Mutational analysis of an antibody Fv against a Piscirickettsiaceae toxin

The target was a toxin from Piscirickettsiaceae, possibly a single domain of the full protein. The site was a largely helical surface bordered by a short strand, with charged residues beside a hydrophobic patch.

Target sequence: MREIVLTKEAENDLEKIARYTIENFGLVQAEKYYFGLSNAFDTLAQYPDLGLNCTSLKPDLSRFVYQYHTIYFTSDLCCLKVYRVLSQKQDPLRQFSE

Starting Fv: VH: EVQLLESGGGVVQPGGSLRLSCAASGFLFIFFTMNWVRQAPGRGLEWVSAISQANFAKYYADSVKGRFTISRDNSKNTLYLQMNSLRAEDTAVYYCAKKDSVEYDSDYGLAIKYWGQGTLVTVSS VL: DIVMTQSPLSLPVTPGEPASISCRSSQSLLDSDGINYLDWYLQKPGQSPQLLIYLASTRASGVPDRFSGSGSGTDFTLKISRVEAEDVGVYYCMQSFEYPYTFGQGTRLEIK

Modelled complex:
């Protein structure tokens, strides 16, 4: 299974997700969502081809929808690199400006 | 109040193994990146490993990669460091440390802020 | 890995005088977000490290205003405007720009 690496932006995205879900759905639901999201990362590390190509945003970029969020990542033989975890309401074009 | 309490240190021979634990309280453990930092006697600080929120990602210093494994049990609010193939140069006090947001409304500013008291690991023949 | 180099490694200071510690990185710590990922820690004798300054220039909560951080890119400075006896210990810079995180060698500040 590939090692998972987060960008600084992805780490911040995860913190914001936690704050939002605790505030709006409470601690129990926030923990459940985080577990499910963590399992999605592990699945992609094992099977990155489950993602859909979105190379229009960035070369070799893939995306995978988990409930209300989309995971944006690249993969190679060693690593799954997660660039962003964006809500479905966010515009990915604005988030991936170089 | 954030509290971090390391345990599991001791004396072990080269090539041996130890498992360090860090009991965490006073915060919602699953939502924070946790770190191990070590300090050899009379020496400087060396970052060893981190595990992101939940269990999304794990990171290691080159000096320990392949020998040490960081993990967490979010239901027990406990951080672990499994240390295998121990060497004399691994002798150190091992600190558990919490990465935290240092400003309420900043998108940035996550820093290692809270530290435990440390647990001593001695690797000697 | 990013190499962090501190100078001086030993800093004897007369009480009430200023002190300055330099930290240099082998590559820029300034990210595209305009932020320098450089933190400063103090380890007092017999204690665990404590955060002093984060993101190059922001004081952590409870840190006296005689401590200040500055610098950008590869060159960073921690200043103490008037050293007090309680400031004795080892000062470390650490880069948080990328994993693995790395510390400088430490600067031991002593009262002479």
């Amino acid at each position: 299974m590939r090692e998972i690496v987060l960008t600084k932006e992805a780490e911040n995205d995860l913190e914001k997700i936690a704050r939002y879900t605790i505030e709006n759905f409470g601690l129990v639901q926030a923990e459940k969502y985080y577990f499910g999201l963590s399992n999605a990362f592990d699945t992609l590390a094992q099977y990155p081809d489950l993602g859909l190509n979105c190379t229009s945003l960035k070369p070799d970029l893939s995306r995978f929808v988990y409930q209300y969020h989309t995971i944006y990542f690249t993969s190679d033989l060693c690593c799954l690199k997660v660039y962003r975890v964006l809500s479905q309401k966010q515009d990915p074009l604005r988030q991936f400006s170089e | 109040e954030v509290q971090l309490l390391e345990s599991g240190g001791g004396v072990v021979q080269p090539g041996g193994s130890l498992r360090l634990s860090c009991a965490a309280s006073g915060f919602l453990f699953i939502f924070f990146t946790m770190n191990w930092v070590r300090q050899a006697p009379g020496r400087g600080l060396e970052w060893v490993s981190a595990i992101s929120q939940a269990n999304f990602a794990k990171y290691y210093a080159d000096s320990v990669k392949g020998r040490f494994t960081i993990s967490r049990d979010n239901s027990k609010n406990t951080l672990y460091l499994q240390m295998n193939s121990l060497r004399a140069e691994d002798t150190a006090v091992y600190y558990c440390a919490k990465k935290d947001s240092v400003e309420y409304d900043s998108d940035y500013g996550l820093a290692i802020k809270y530290w435990g008291q440390g647990t001593l690991v001695t690797v000697s023949s | 890995d990013i190499v962090m180099t501190q100078s001086p490694l030993s800093l004897p200071v007369t009480p009430g005088e200023p002190a300055s510690i330099s930290c240099r990185s082998s590559q820029s710590l300034l990210d595209s977000d305009g932020i320098n990922y450089l933190d400063w820690y103090l380890q007092k004798p017999g204690q665990s490290p404590q955060l002093l300054i984060y993101l190059a220039s922001t004081r952590a909560s409870g840190v006296p205003d005689r401590f200040s951080g500055s610098g950008s890119g590869t060159d960073f400075t921690l200043k103490i405007s008037r050293v007090e006896a309680e400031d004795v210990g080892v000062y470390y810079c650490m880069q948080s720009f990328e994993y693995p995180y790395t510390f400088g060698q430490g600067t031991r500040l002593e009262i002479k």

Residues were numbered sequentially along each chain, not by an antibody scheme. However plausible, the structures and binding effects described here were all predicted rather than measured. Each round mutated the parent, meaning the best design up to that point, and was compared with it.

Round 1 introduced heavy-chain Q53K in CDR-H2, where the glutamine hydrogen-bonded to the backbone of target E11 and lay against target Y34. The mutation was strongly disfavored by the calculation. No reliable pose emerged, so contacts could not explain the result, although lysine may have been a poor substitute for the shorter, neutral amide.

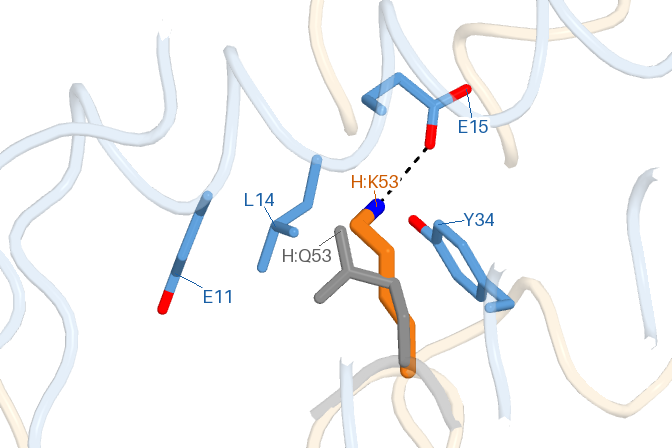
Heavy-chain Q53K near target E11, L14, E15 and Y34, with the old side chain in gray, the new one in orange and target residues in blue. Only one of the repeated predictions is pictured each time, with dashes for its possible hydrogen bonds; only those that persist from model to model count as bonds in the text.

Round 2 tested heavy-chain I30Y in CDR-H1, replacing an isoleucine that touched target E31 and F35. This was expected to enhance affinity, and the variant became the parent. The tyrosine rested against target E31 and Y34 and hydrogen-bonded to the F35 backbone. Its broad ring and polar tip probably suited this partly aromatic, partly polar helix face.

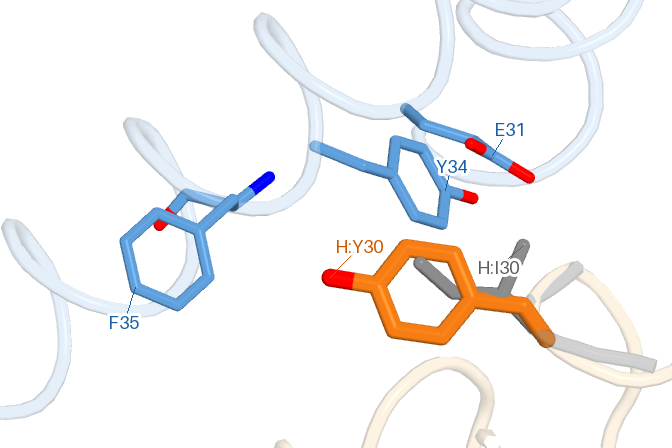
Heavy-chain I30Y beside target E31, Y34 and F35.

Round 3 combined heavy-chain Q53R+D107E. The glutamine contacted target E11 and Y34, while the aspartate, in CDR-H3, formed a salt bridge with target K16 and a backbone hydrogen bond to target N12. The pair was inferior by the score. The arginine lay against target L14 and Y34 and paired with E15, but the K16 bridge disappeared, as did the bonds from heavy-chain T33 and K99 to target E11. These losses may have outweighed the new ion pair, though this round could not separate the mutations.

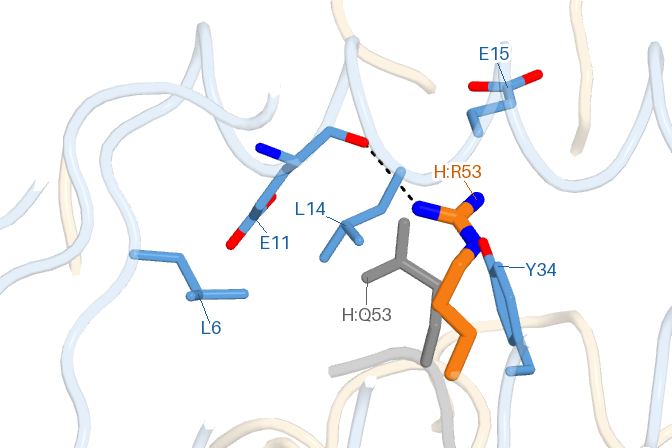
Heavy-chain Q53R among target L6, E11, L14, E15 and Y34.

In round 4, heavy-chain F56N replaced a CDR-H2 ring nestled among target L14, Y34, L37, S38 and F41. It was expected to reduce affinity greatly. The asparagine hydrogen-bonded to target D42 instead, and heavy-chain A57 lost contact with target L6. A small polar group apparently could not compensate for leaving the hydrophobic patch uncovered.

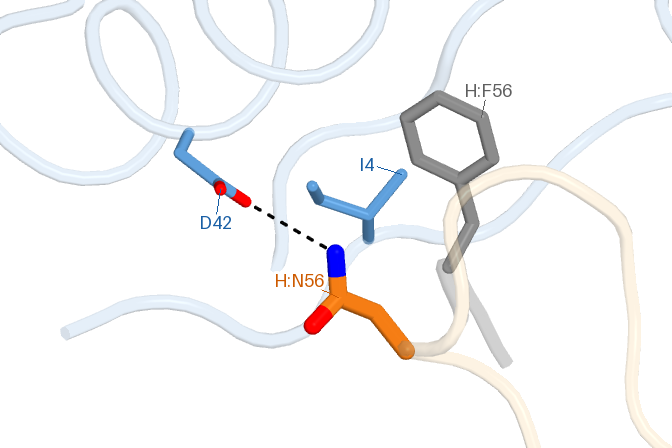
Heavy-chain F56N near target I4 and D42, with the old binder superimposed on the new pose.

Round 5 made heavy-chain A57V at the neighboring alanine, which touched L6 on the target strand. The variant was far inferior by the score. It could not be placed on the target with confidence, so crowding by the branched valine remained only a possible explanation.

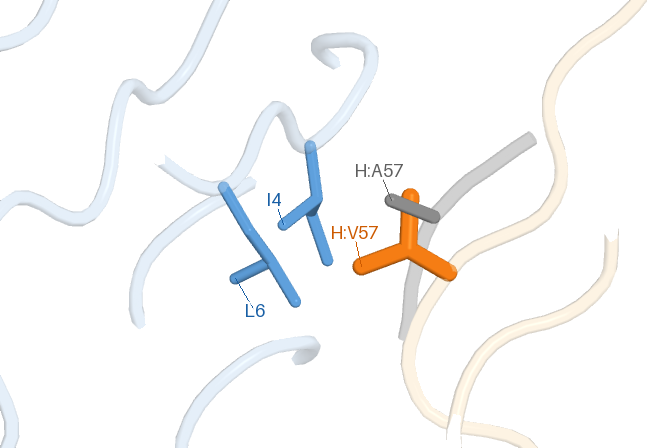
Heavy-chain A57V next to target I4 and L6.

Round 6 examined heavy-chain F32L in CDR-H1, where the phenylalanine only grazed target E15. The calculation showed no clear preference, and the parent was retained. Leucine likewise made only marginal contact, suggesting that this position contributed little. New contacts from heavy-chain V102 and S106 brought no evident benefit.

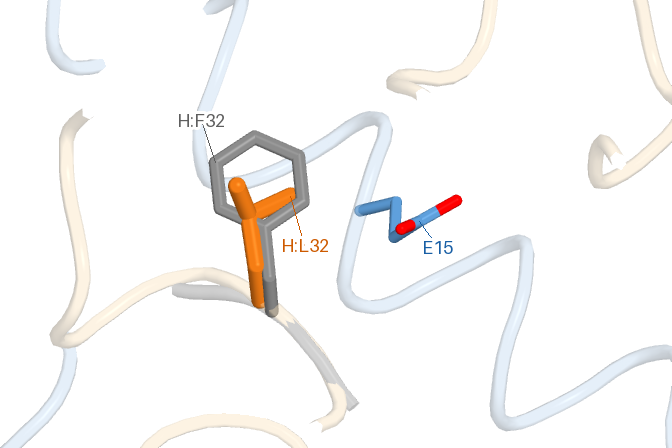
Heavy-chain F32L with target E15.

Round 7 tested heavy-chain D107E alone, lengthening the aspartate that engaged target N12 and K16. Predicted affinity was essentially unchanged, and the mutation was not kept. The glutamate leaned on target K16 without either the salt bridge or the hydrogen bond. Those bonds therefore seemed dispensable, which pointed to Q53R as the likelier liability in round 3.

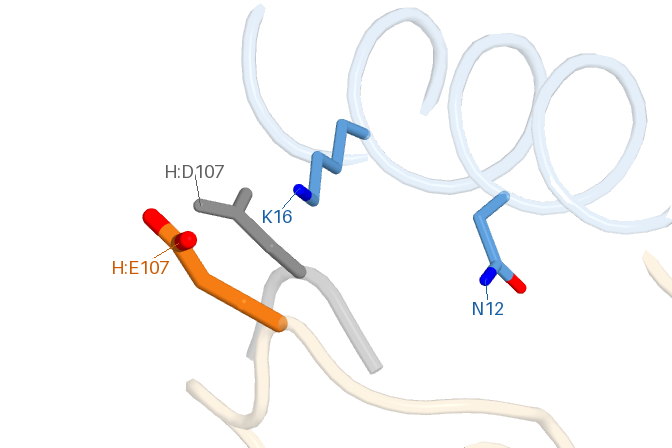
Heavy-chain D107E near target N12 and K16.

In round 8, heavy-chain S106T altered a CDR-H3 serine that lightly brushed target N12 and K16. The variant was comparable by the score and did not replace the parent. Threonine only skimmed target K16, so its added methyl group probably had little to gain or disturb.

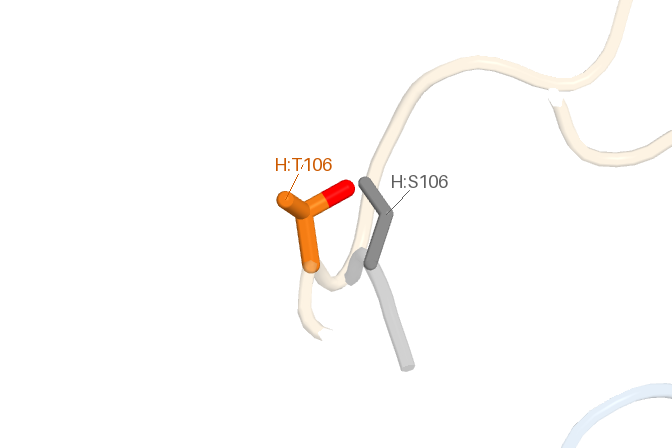
Heavy-chain S106T, with no target residue close enough to be drawn.

Round 9 introduced heavy-chain F56L in place of the ring contacting target L14, Y34, L37, S38 and F41. The calculation disfavored it. Leucine reached only S38 and F41 of that patch. The penalty was milder than with asparagine, suggesting that hydrophobicity helped but that the size and shape of the ring also mattered.

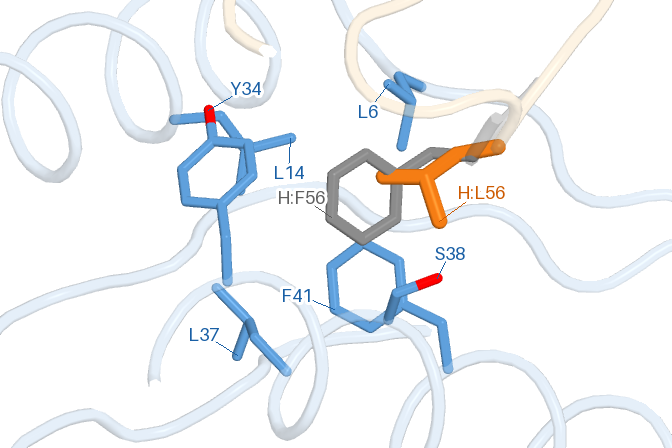
Heavy-chain F56L among target L6, L14, Y34, L37, S38 and F41.

Round 10 made heavy-chain T33V in CDR-H1, where the threonine hydrogen-bonded to target E11. The variant was superior by the score and became the parent, now carrying heavy-chain I30Y+T33V. Valine sat against target E11, which gained a hydrogen bond from light-chain Y99, while heavy-chain Y30 lost its bond to target F35. The similarly shaped valine plausibly filled the same space as the light-chain tyrosine took over the polar role.

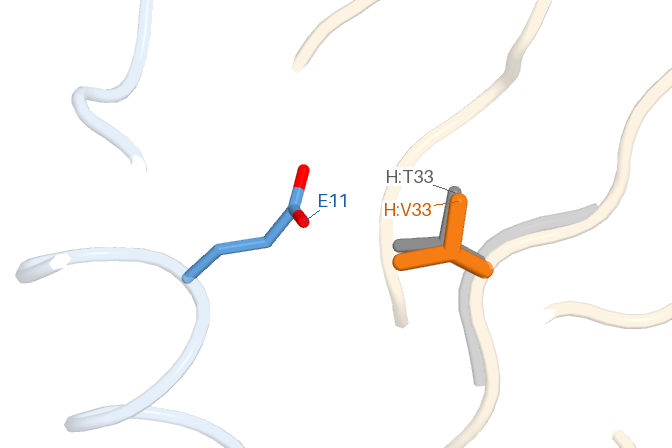
Heavy-chain T33V beside target E11.

Round 11 combined heavy-chain F56V + light-chain S32K. The phenylalanine occupied the hydrophobic patch, and the CDR-L1 serine hydrogen-bonded to the backbone of target E98. Together they were expected to reduce affinity sharply. Valine touched target I4, S38 and F41 but missed L14, Y34 and L37, and the lysine found no stable partner. The salt bridge from light-chain D31 to target K8 was also lost. Removal of the ring was a likely contributor, but neither mutation was tested alone.

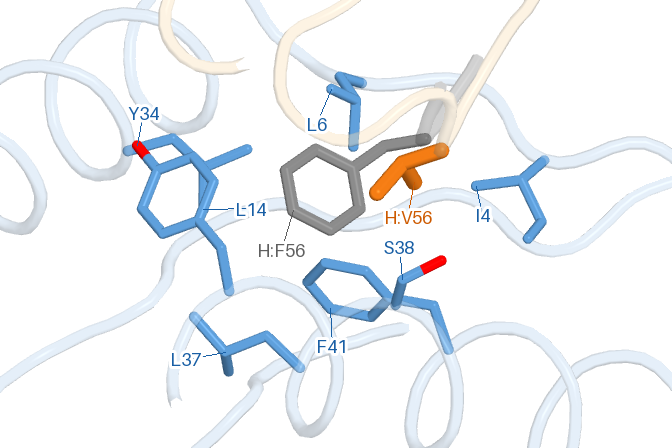
Heavy-chain F56V among target I4, L6, L14, Y34, L37, S38 and F41.

Round 12 applied heavy-chain F56N to the current parent, whose phenylalanine still contacted target L14, Y34, L37, S38 and F41. As in round 4, the calculation strongly disfavored it. This time no dependable pose was obtained, but the result was consistent with a continued need for the ring after T33V.

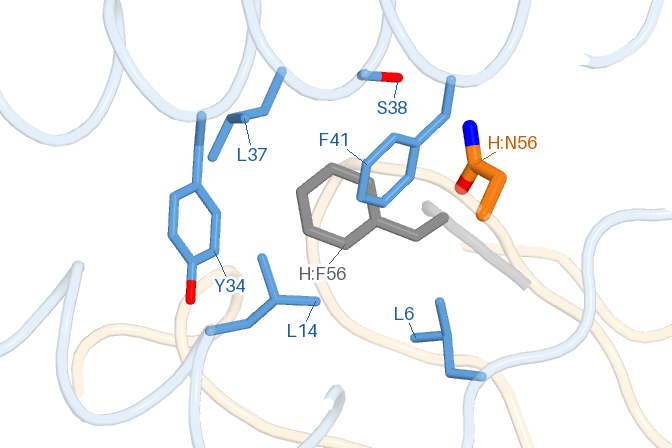
Heavy-chain F56N superimposed on the earlier design's pose, near target L6, L14, Y34, L37, S38 and F41.

In round 13, heavy-chain Y30I restored the starting residue in place of the tyrosine lying against target E31 and Y34. The reversion proved markedly inferior by the score. Isoleucine scarcely reached either residue. Because the parent already lacked the hydrogen bond to target F35, the tyrosine's advantage probably came mainly from ring packing.

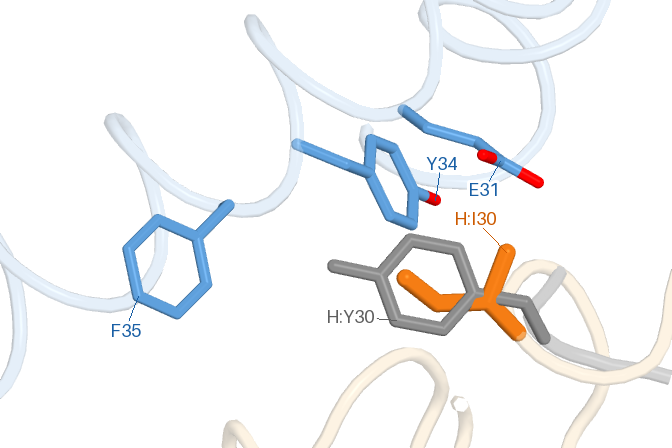
Heavy-chain Y30I beside target E31, Y34 and F35.

Round 14 tested heavy-chain F31N in CDR-H1, where the phenylalanine fitted among target A18, I22, L27, A30, E31 and Y34. A large reduction in affinity was expected. The Fv adopted a different pose, with the asparagine hydrogen-bonded to target S38. This suggested that the ring had anchored the original orientation in a mostly nonpolar pocket.

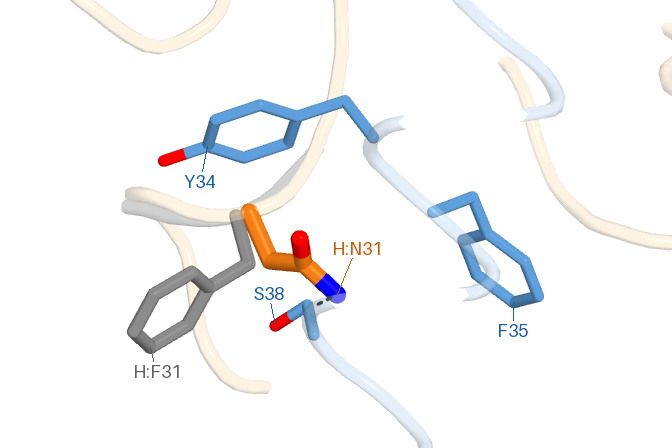
Heavy-chain F31N near target Y34, F35 and S38, with the old binder superimposed on the new pose.

Round 15 combined heavy-chain S101P+D105S in CDR-H3. The serine made glancing contact with target E15 and R19, and the aspartate had no persistent target contact. The pair was favored by the calculation and was kept. The proline and heavy-chain L110 both settled against target E15, and heavy-chain Y108 gained a backbone hydrogen bond to target N12, while the new serine remained unengaged. Proline may have stiffened the loop in a useful shape, but its effect could not be separated from removal of the negative charge.

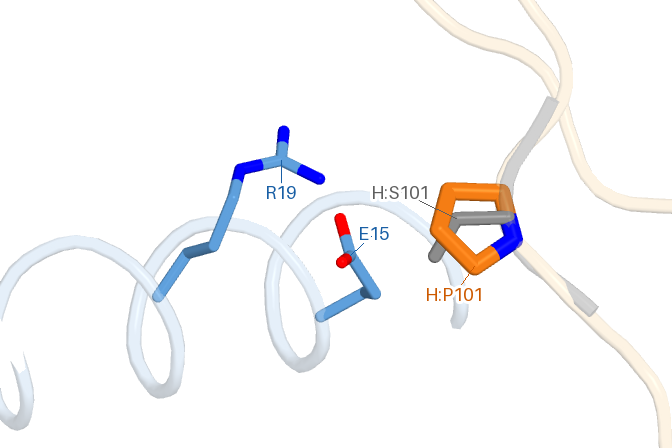
Heavy-chain S101P near target E15 and R19.

The best design overall carried heavy-chain I30Y+T33V+S101P+D105S with an unchanged light chain. It was far superior to the starting Fv by the score, and its interface was predicted with confidence.

Final Fv: VH: EVQLLESGGGVVQPGGSLRLSCAASGFLFYFFVMNWVRQAPGRGLEWVSAISQANFAKYYADSVKGRFTISRDNSKNTLYLQMNSLRAEDTAVYYCAKKDPVEYSSDYGLAIKYWGQGTLVTVSS VL: DIVMTQSPLSLPVTPGEPASISCRSSQSLLDSDGINYLDWYLQKPGQSPQLLIYLASTRASGVPDRFSGSGSGTDFTLKISRVEAEDVGVYYCMQSFEYPYTFGQGTRLEIK

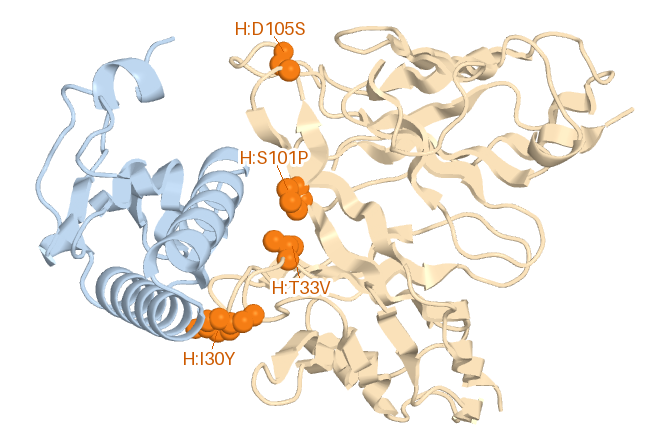
The final complex, with the target in pale blue, the Fv in pale orange and the side chains that differ from the start as orange spheres.

Overall, the predictions favored aromatic side chains around target Y34: tyrosine at heavy-chain position 30 and phenylalanine at 31 and 56. Around target E11, they favored valine at heavy-chain 33 and glutamine at 53, with heavy-chain K99 and light-chain Y99 as further polar partners. They also preferred a small alanine at heavy-chain 57 against the target strand, and heavy-chain P101 together with S105. Contacts from heavy-chain Y59 to the strand and from light-chain D31, Y37 and F97 to target K8 were present but untested, while heavy-chain 32, 106 and 107 tolerated conservative changes without gain. The predictions argued against smaller aliphatic residues at heavy-chain 30 or 56, asparagine at 31 or 56, a branched side chain at 57 and, most likely, long cationic side chains at 53.